Designing a minibinder against a PadR family regulator

The target is a PadR family transcriptional regulator from Microbacteriaceae.

Target sequence: MTTSVGAQLRKGVVEYCVLGLLQQGPMYGWLISERLVSLGLIGSIGTLYPLMTRLRERELIAAHADDSDSARPRKYYALTSQGLAELEQFRSQWAPFASAVEEVTQSRTSTSTTDIIGSRDPREAGDQ

Starting binder: SFANESPEERAERYERYLERLRKKAEEAGSEQAEKRLKFMERAIRKIREGGEEERREARRDFLQALLDLFFEIGMPEDEVAEISEEAFND

All structures and binding effects described here are computed predictions, not laboratory measurements.

What happens with Q32R, where the binder's glutamine rests against target A65? The swap is predicted to be harmless but no improvement, so the start remains the running best. The arginine forms a salt bridge with target D67, which apparently adds little by itself.

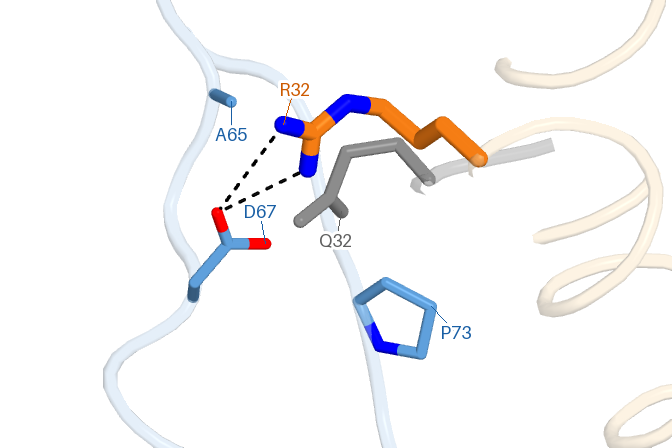
Q32R beside target A65, D67 and P73, with the old side chain gray, the new one orange and target residues blue. These views use one predicted model apiece and draw its polar contacts as dashes; the text follows the consensus of the predictions, so the two can differ.

How does D61L+E72R+E77Q fare, given that binder D61 and E72 form salt bridges with target R72 and K75, and binder E77 touches target P50? It is predicted to be very harmful. The binder cannot be placed reliably, plausibly because two charge pairs vanish and an arginine now faces a lysine.

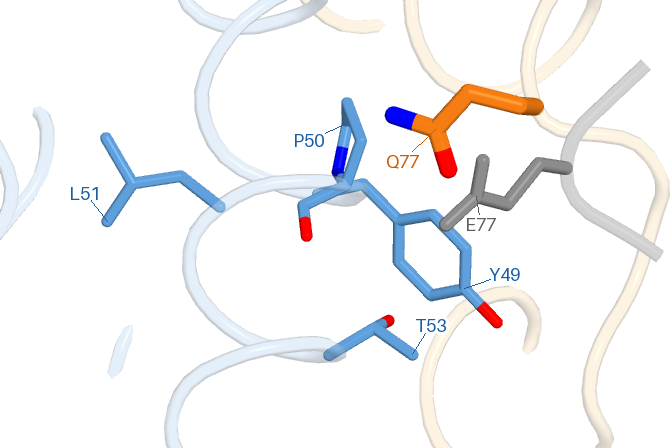
E77Q, overlaid on the earlier pose, near target Y49, P50 and T53.

What about K35E+F39R+D68V+E77L? The old residues meet target P73, R72 and P73, K75, and P50 respectively. The set is predicted to be very harmful and yields no dependable complex. Losing an aromatic contact and binder D68's hydrogen bond to the target backbone may contribute.

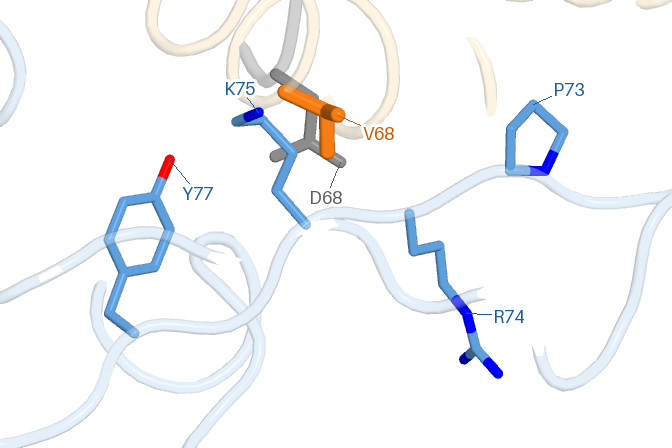
D68V, overlaid on the earlier pose, near target K75 and Y77.

What does Q64R+L67G+E77D do? Binder Q64 touches target W30, binder L67 grazes target G29, W30, I45 and L48, and binder E77 meets target P50. This too is predicted to be very harmful, leaving the binder's placement uncertain. Glycine may loosen the third helix, though its effect is not isolated.

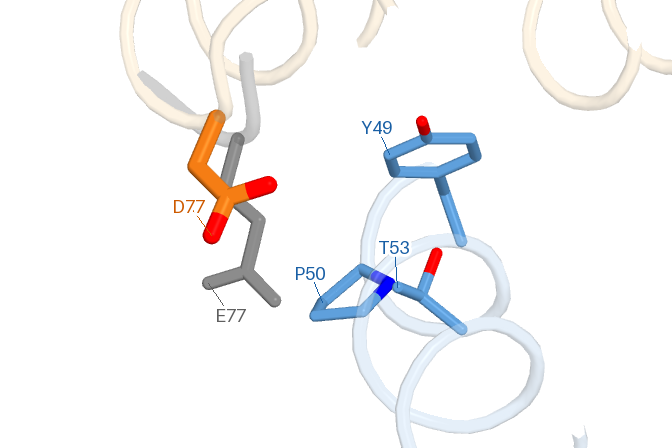
E77D, overlaid on the earlier pose, near target Y49, P50 and T53.

And Q64K alone, replacing that glutamine beside target W30? It is predicted to be helpful and becomes the running best. Lysine touches the same tryptophan, so the contacts do not explain the gain, although a positive charge can interact favorably with an aromatic ring.

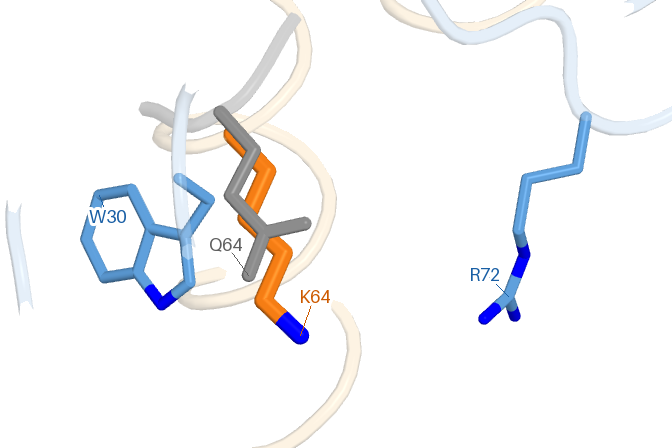
Q64K with target W30 and R72.

What follows from Q32E+R36L+L67F+F88L? Binder Q32 contacts target A65 and D67, and binder R36 hydrogen-bonds to the backbone of target P73 while lying near target K75. Binder L67 and F88 both touch target W30, the latter also target I45. Predicted to be helpful, all four swaps are carried forward.

Binder F67 now reaches target G29, I45, L48, Y49, M52 and Y77, while binder E32, L36 and L88 retain target A65, P73 and I45 respectively. Fuller coverage of a hydrophobic patch and relief of repulsion from target K75 are both plausible causes.

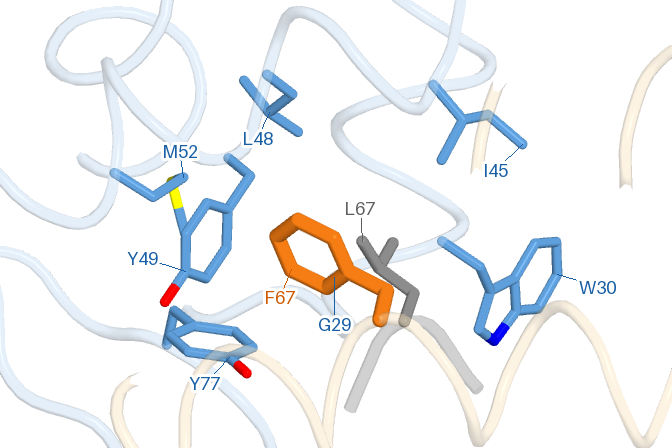
L67F among target G29, W30, I45, L48, Y49, M52 and Y77.

Does E57D matter, where the binder's glutamate only brushes target R72? The change is predicted to be harmless and is not kept. The shorter aspartate makes no lasting contact, suggesting there is little here to lose.

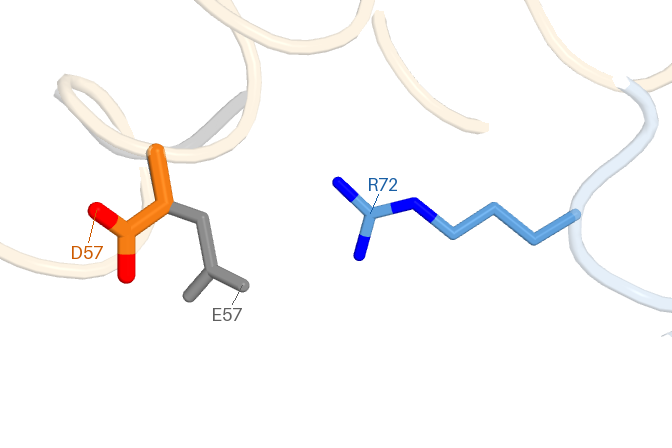
E57D with target R72.

How about K35L+D61E+F70I, whose old residues touch target P73, pair with target R72 and lie against target Y49 respectively? Together they are predicted to be very harmful. Leucine keeps its contact, but position 61 loses its salt bridge and position 70 its backbone hydrogen bond to target Y49. Binder D68 picks up target R72, apparently without making up for these losses or the missing ring.

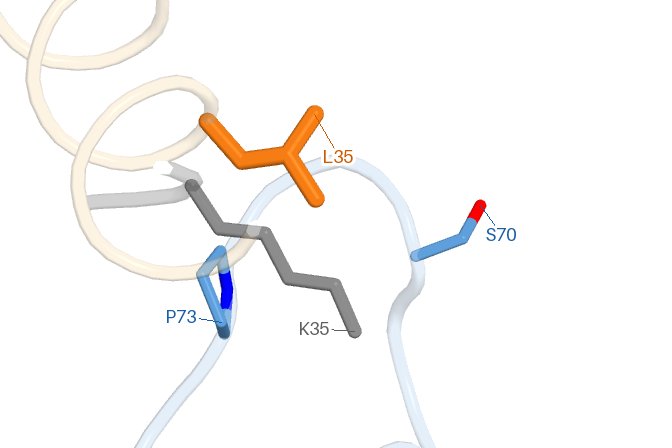
K35L with target S70 and P73.

What comes of E32I+K35W+L36M+F39V, along the binder helix that touches target A65, R72 and P73? The variant is predicted to be very harmful. Binder I32 reaches target P73 and K75, and binder W35 spreads over target A71 to P73. However, binder M36 and V39 largely let go and binder D61 loses its salt bridge, which may outweigh the additions.

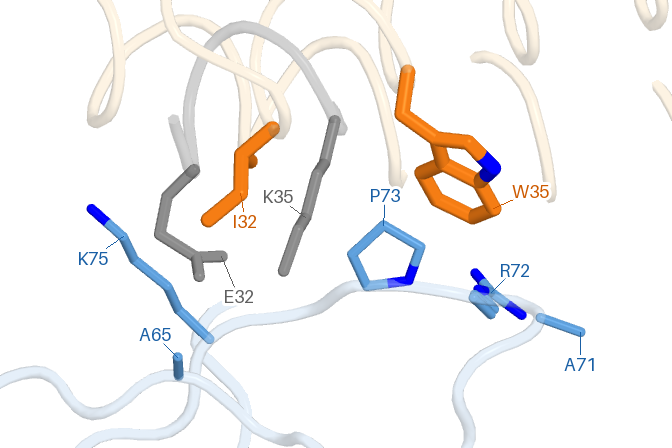
E32I+K35W with target A65, A71, R72, P73 and K75.

Where does E32R+K64E+F71M lead? Binder E32 touches target A65, binder K64 target W30, and binder F71 a patch around target Y49 and M52. The trio is predicted to be harmless, and the running best stands. Binder R32 forms a salt bridge with target D67, as binder E64 does with target R72 and R74. Methionine covers less of the patch and binder D68 loses contacts, so gains and losses may cancel.

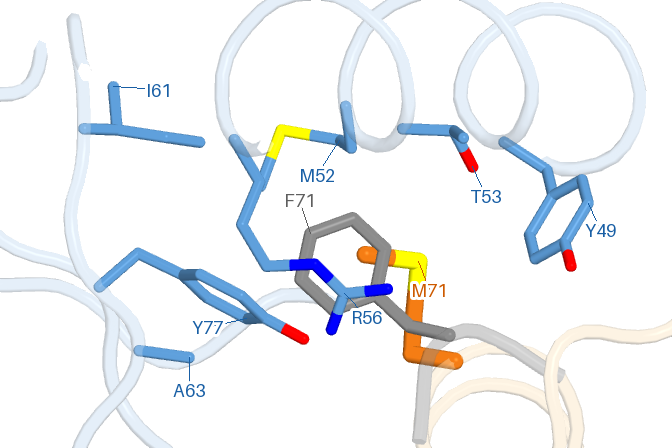
F71M with target Y49, M52, R56, A63 and Y77.

What is the effect of E57D+F67P+M75G+E77K? Binder E57 skims target R72, binder F67 covers the hydrophobic patch, binder M75's backbone hydrogen-bonds to target Y49, and binder E77 touches target Y49 and P50. This combination is predicted to be very harmful, and no trustworthy arrangement emerges. Proline is a likely contributor, since it removes the ring and tends to break helices.

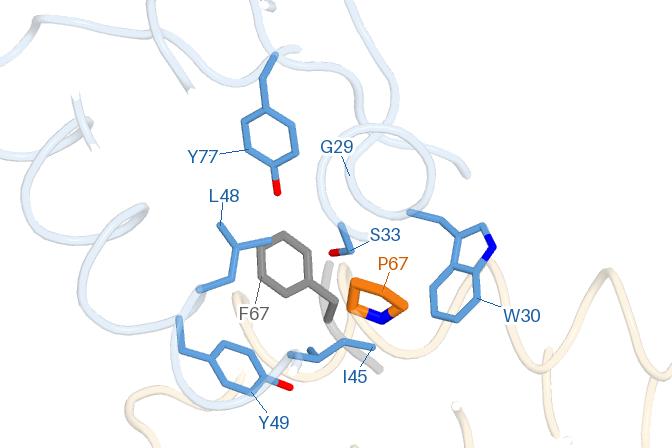
F67P, overlaid on the earlier pose, near target W30, I45, L48 and Y49.

What if L88F restores the original residue where the binder's leucine touches target I45? Alone, it is predicted to be harmless and is not adopted. The ring regains target W30, seemingly too small an addition to matter here.

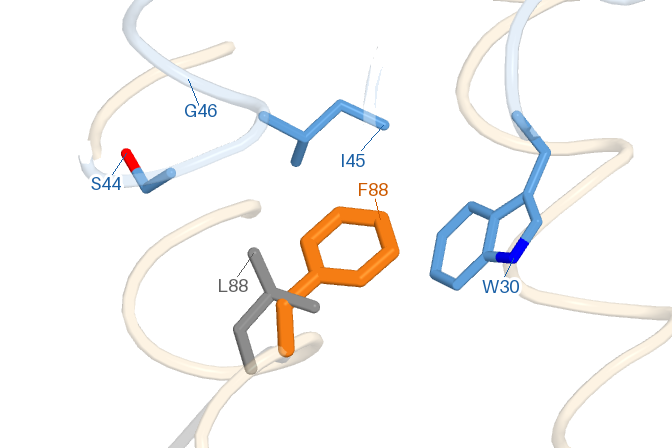
L88F with target W30, S44, I45 and G46.

How does E32R+R56E+L88F compare? Binder E32 and L88 touch target A65 and I45 respectively, while binder R56 has no stable target partner. This variant is predicted to be helpful and takes over as the running best.

Binder R32 adds a salt bridge to target D67, a hydrogen bond to the backbone of target R74 and contact with target P73. Binder F88 again reaches target W30, while binder F67 leaves target Y49 and M52. Binder E56 makes no steady contact but may improve the charge balance near the target's basic loop. Both other swaps have appeared without a gain, so the benefit may need R56E or the combination.

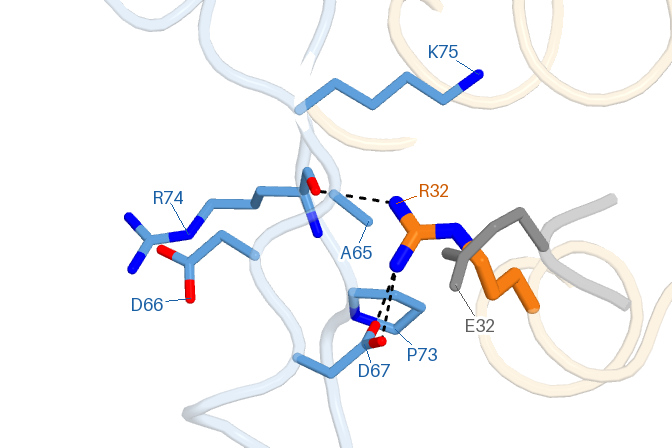
E32R with target A65, D67, P73 and R74.

What happens under F67A+F71N+E77K+V80M? Binder F67 lies against target G29, W30, I45 and L48, and the other three all touch target Y49. The swaps are predicted to be very harmful. No reliable complex is modelled, probably in part because two rings are stripped from the hydrophobic center.

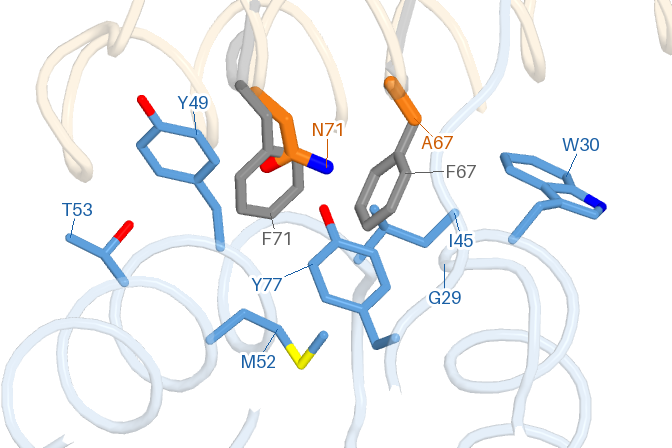
F67A+F71N, overlaid on the earlier pose, near target W30, I45, Y49 and M52.

What does F39D do, where the binder's ring lies along target R72? This single swap is predicted to be very harmful. Although aspartate could in principle pair with arginine, the binder no longer finds a well-defined position. The site seems to need a broad nonpolar face, and aspartate is also a poor helix former.

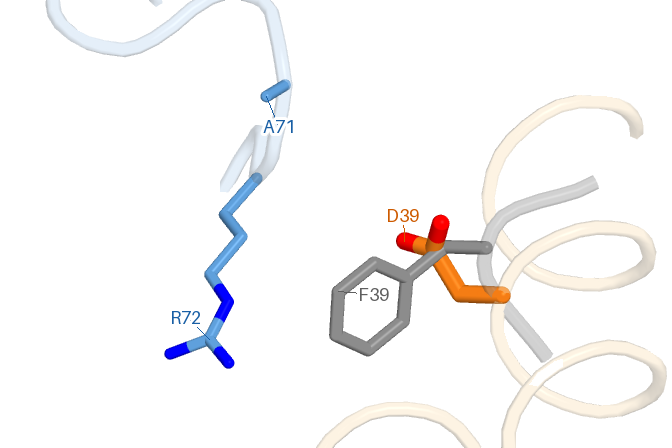
F39D with target A71 and R72.

How does K35A+K64V+F70V+V80W turn out, when the first two old residues touch target P73 and W30 and the last two target Y49? It is predicted to be very harmful. Binder W80 gains a hydrogen bond to the backbone of target G46, but binder A35 hardly reaches target P73 and binder V70 lacks the backbone hydrogen bond to target Y49. One larger side chain apparently cannot offset three smaller ones.

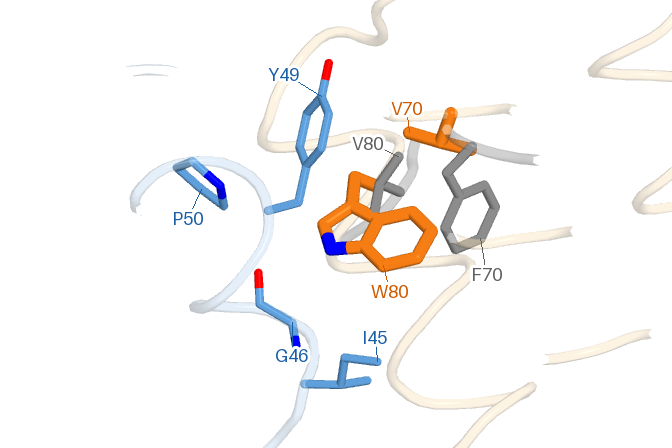
F70V+V80W with target I45, G46, Y49 and P50.

And L36W+F70Y+S84Q+N89Y? Binder L36 and F70 contact target P73 and Y49, while binder S84 just reaches target G46, and binder N89 target G43 and S44. The result is predicted to be very harmful. Binder W36 spans target P73 to K75, binder Q84 meets target G46, and binder Y89 hydrogen-bonds to target S44. Yet position 70 loses its backbone hydrogen bond, and binder R32 loses its packing and its bond to the target backbone, perhaps crowded out by the tryptophan.

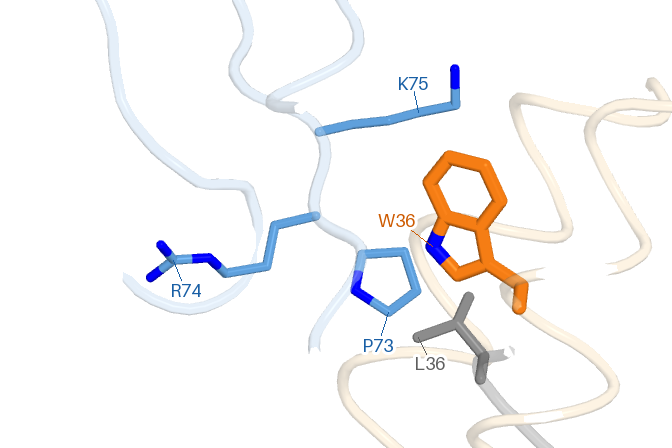
L36W with target P73, R74 and K75.

The best design overall is the E32R+R56E+L88F variant. It differs from the start by Q32R+R36L+R56E+Q64K+L67F and is predicted to bind far better, with a confidently modelled interface.

Final binder: SFANESPEERAERYERYLERLRKKAEEAGSERAEKLLKFMERAIRKIREGGEEEREEARRDFLKALFDLFFEIGMPEDEVAEISEEAFND

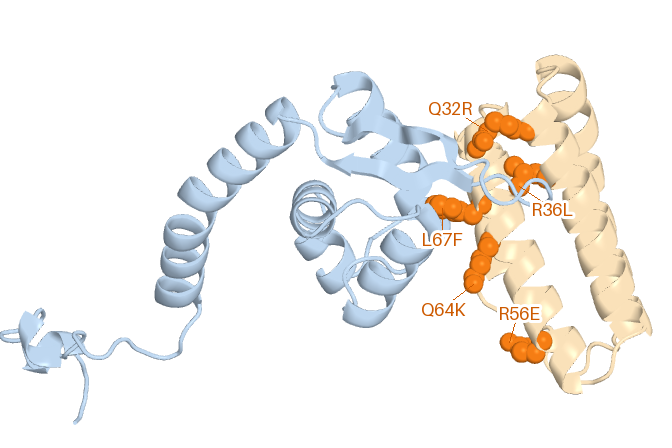
The final complex, with the target pale blue, the binder pale orange and side chains that differ from the start as orange spheres.

The predictions favor an aromatic center, with binder F67 and F88 against target W30 and I45, binder F70 and F71 against target Y49, and lysine at binder position 64 beside target W30. Along the target stretch from A65 to R74, they favor a binder with phenylalanine at 39, leucine at 36 and arginine at 32, the last accompanied by glutamate at 56. Only the preferences at 39 and 64 rest on single swaps, and the rest are inferred from combinations.

The predictions disfavor aspartate at binder position 39, as well as combinations that put glycine, alanine or proline at 67, replace F70, or change K35 or E77. Extra contacts from bulky residues at the rim are not expected to help when existing ones are lost in exchange.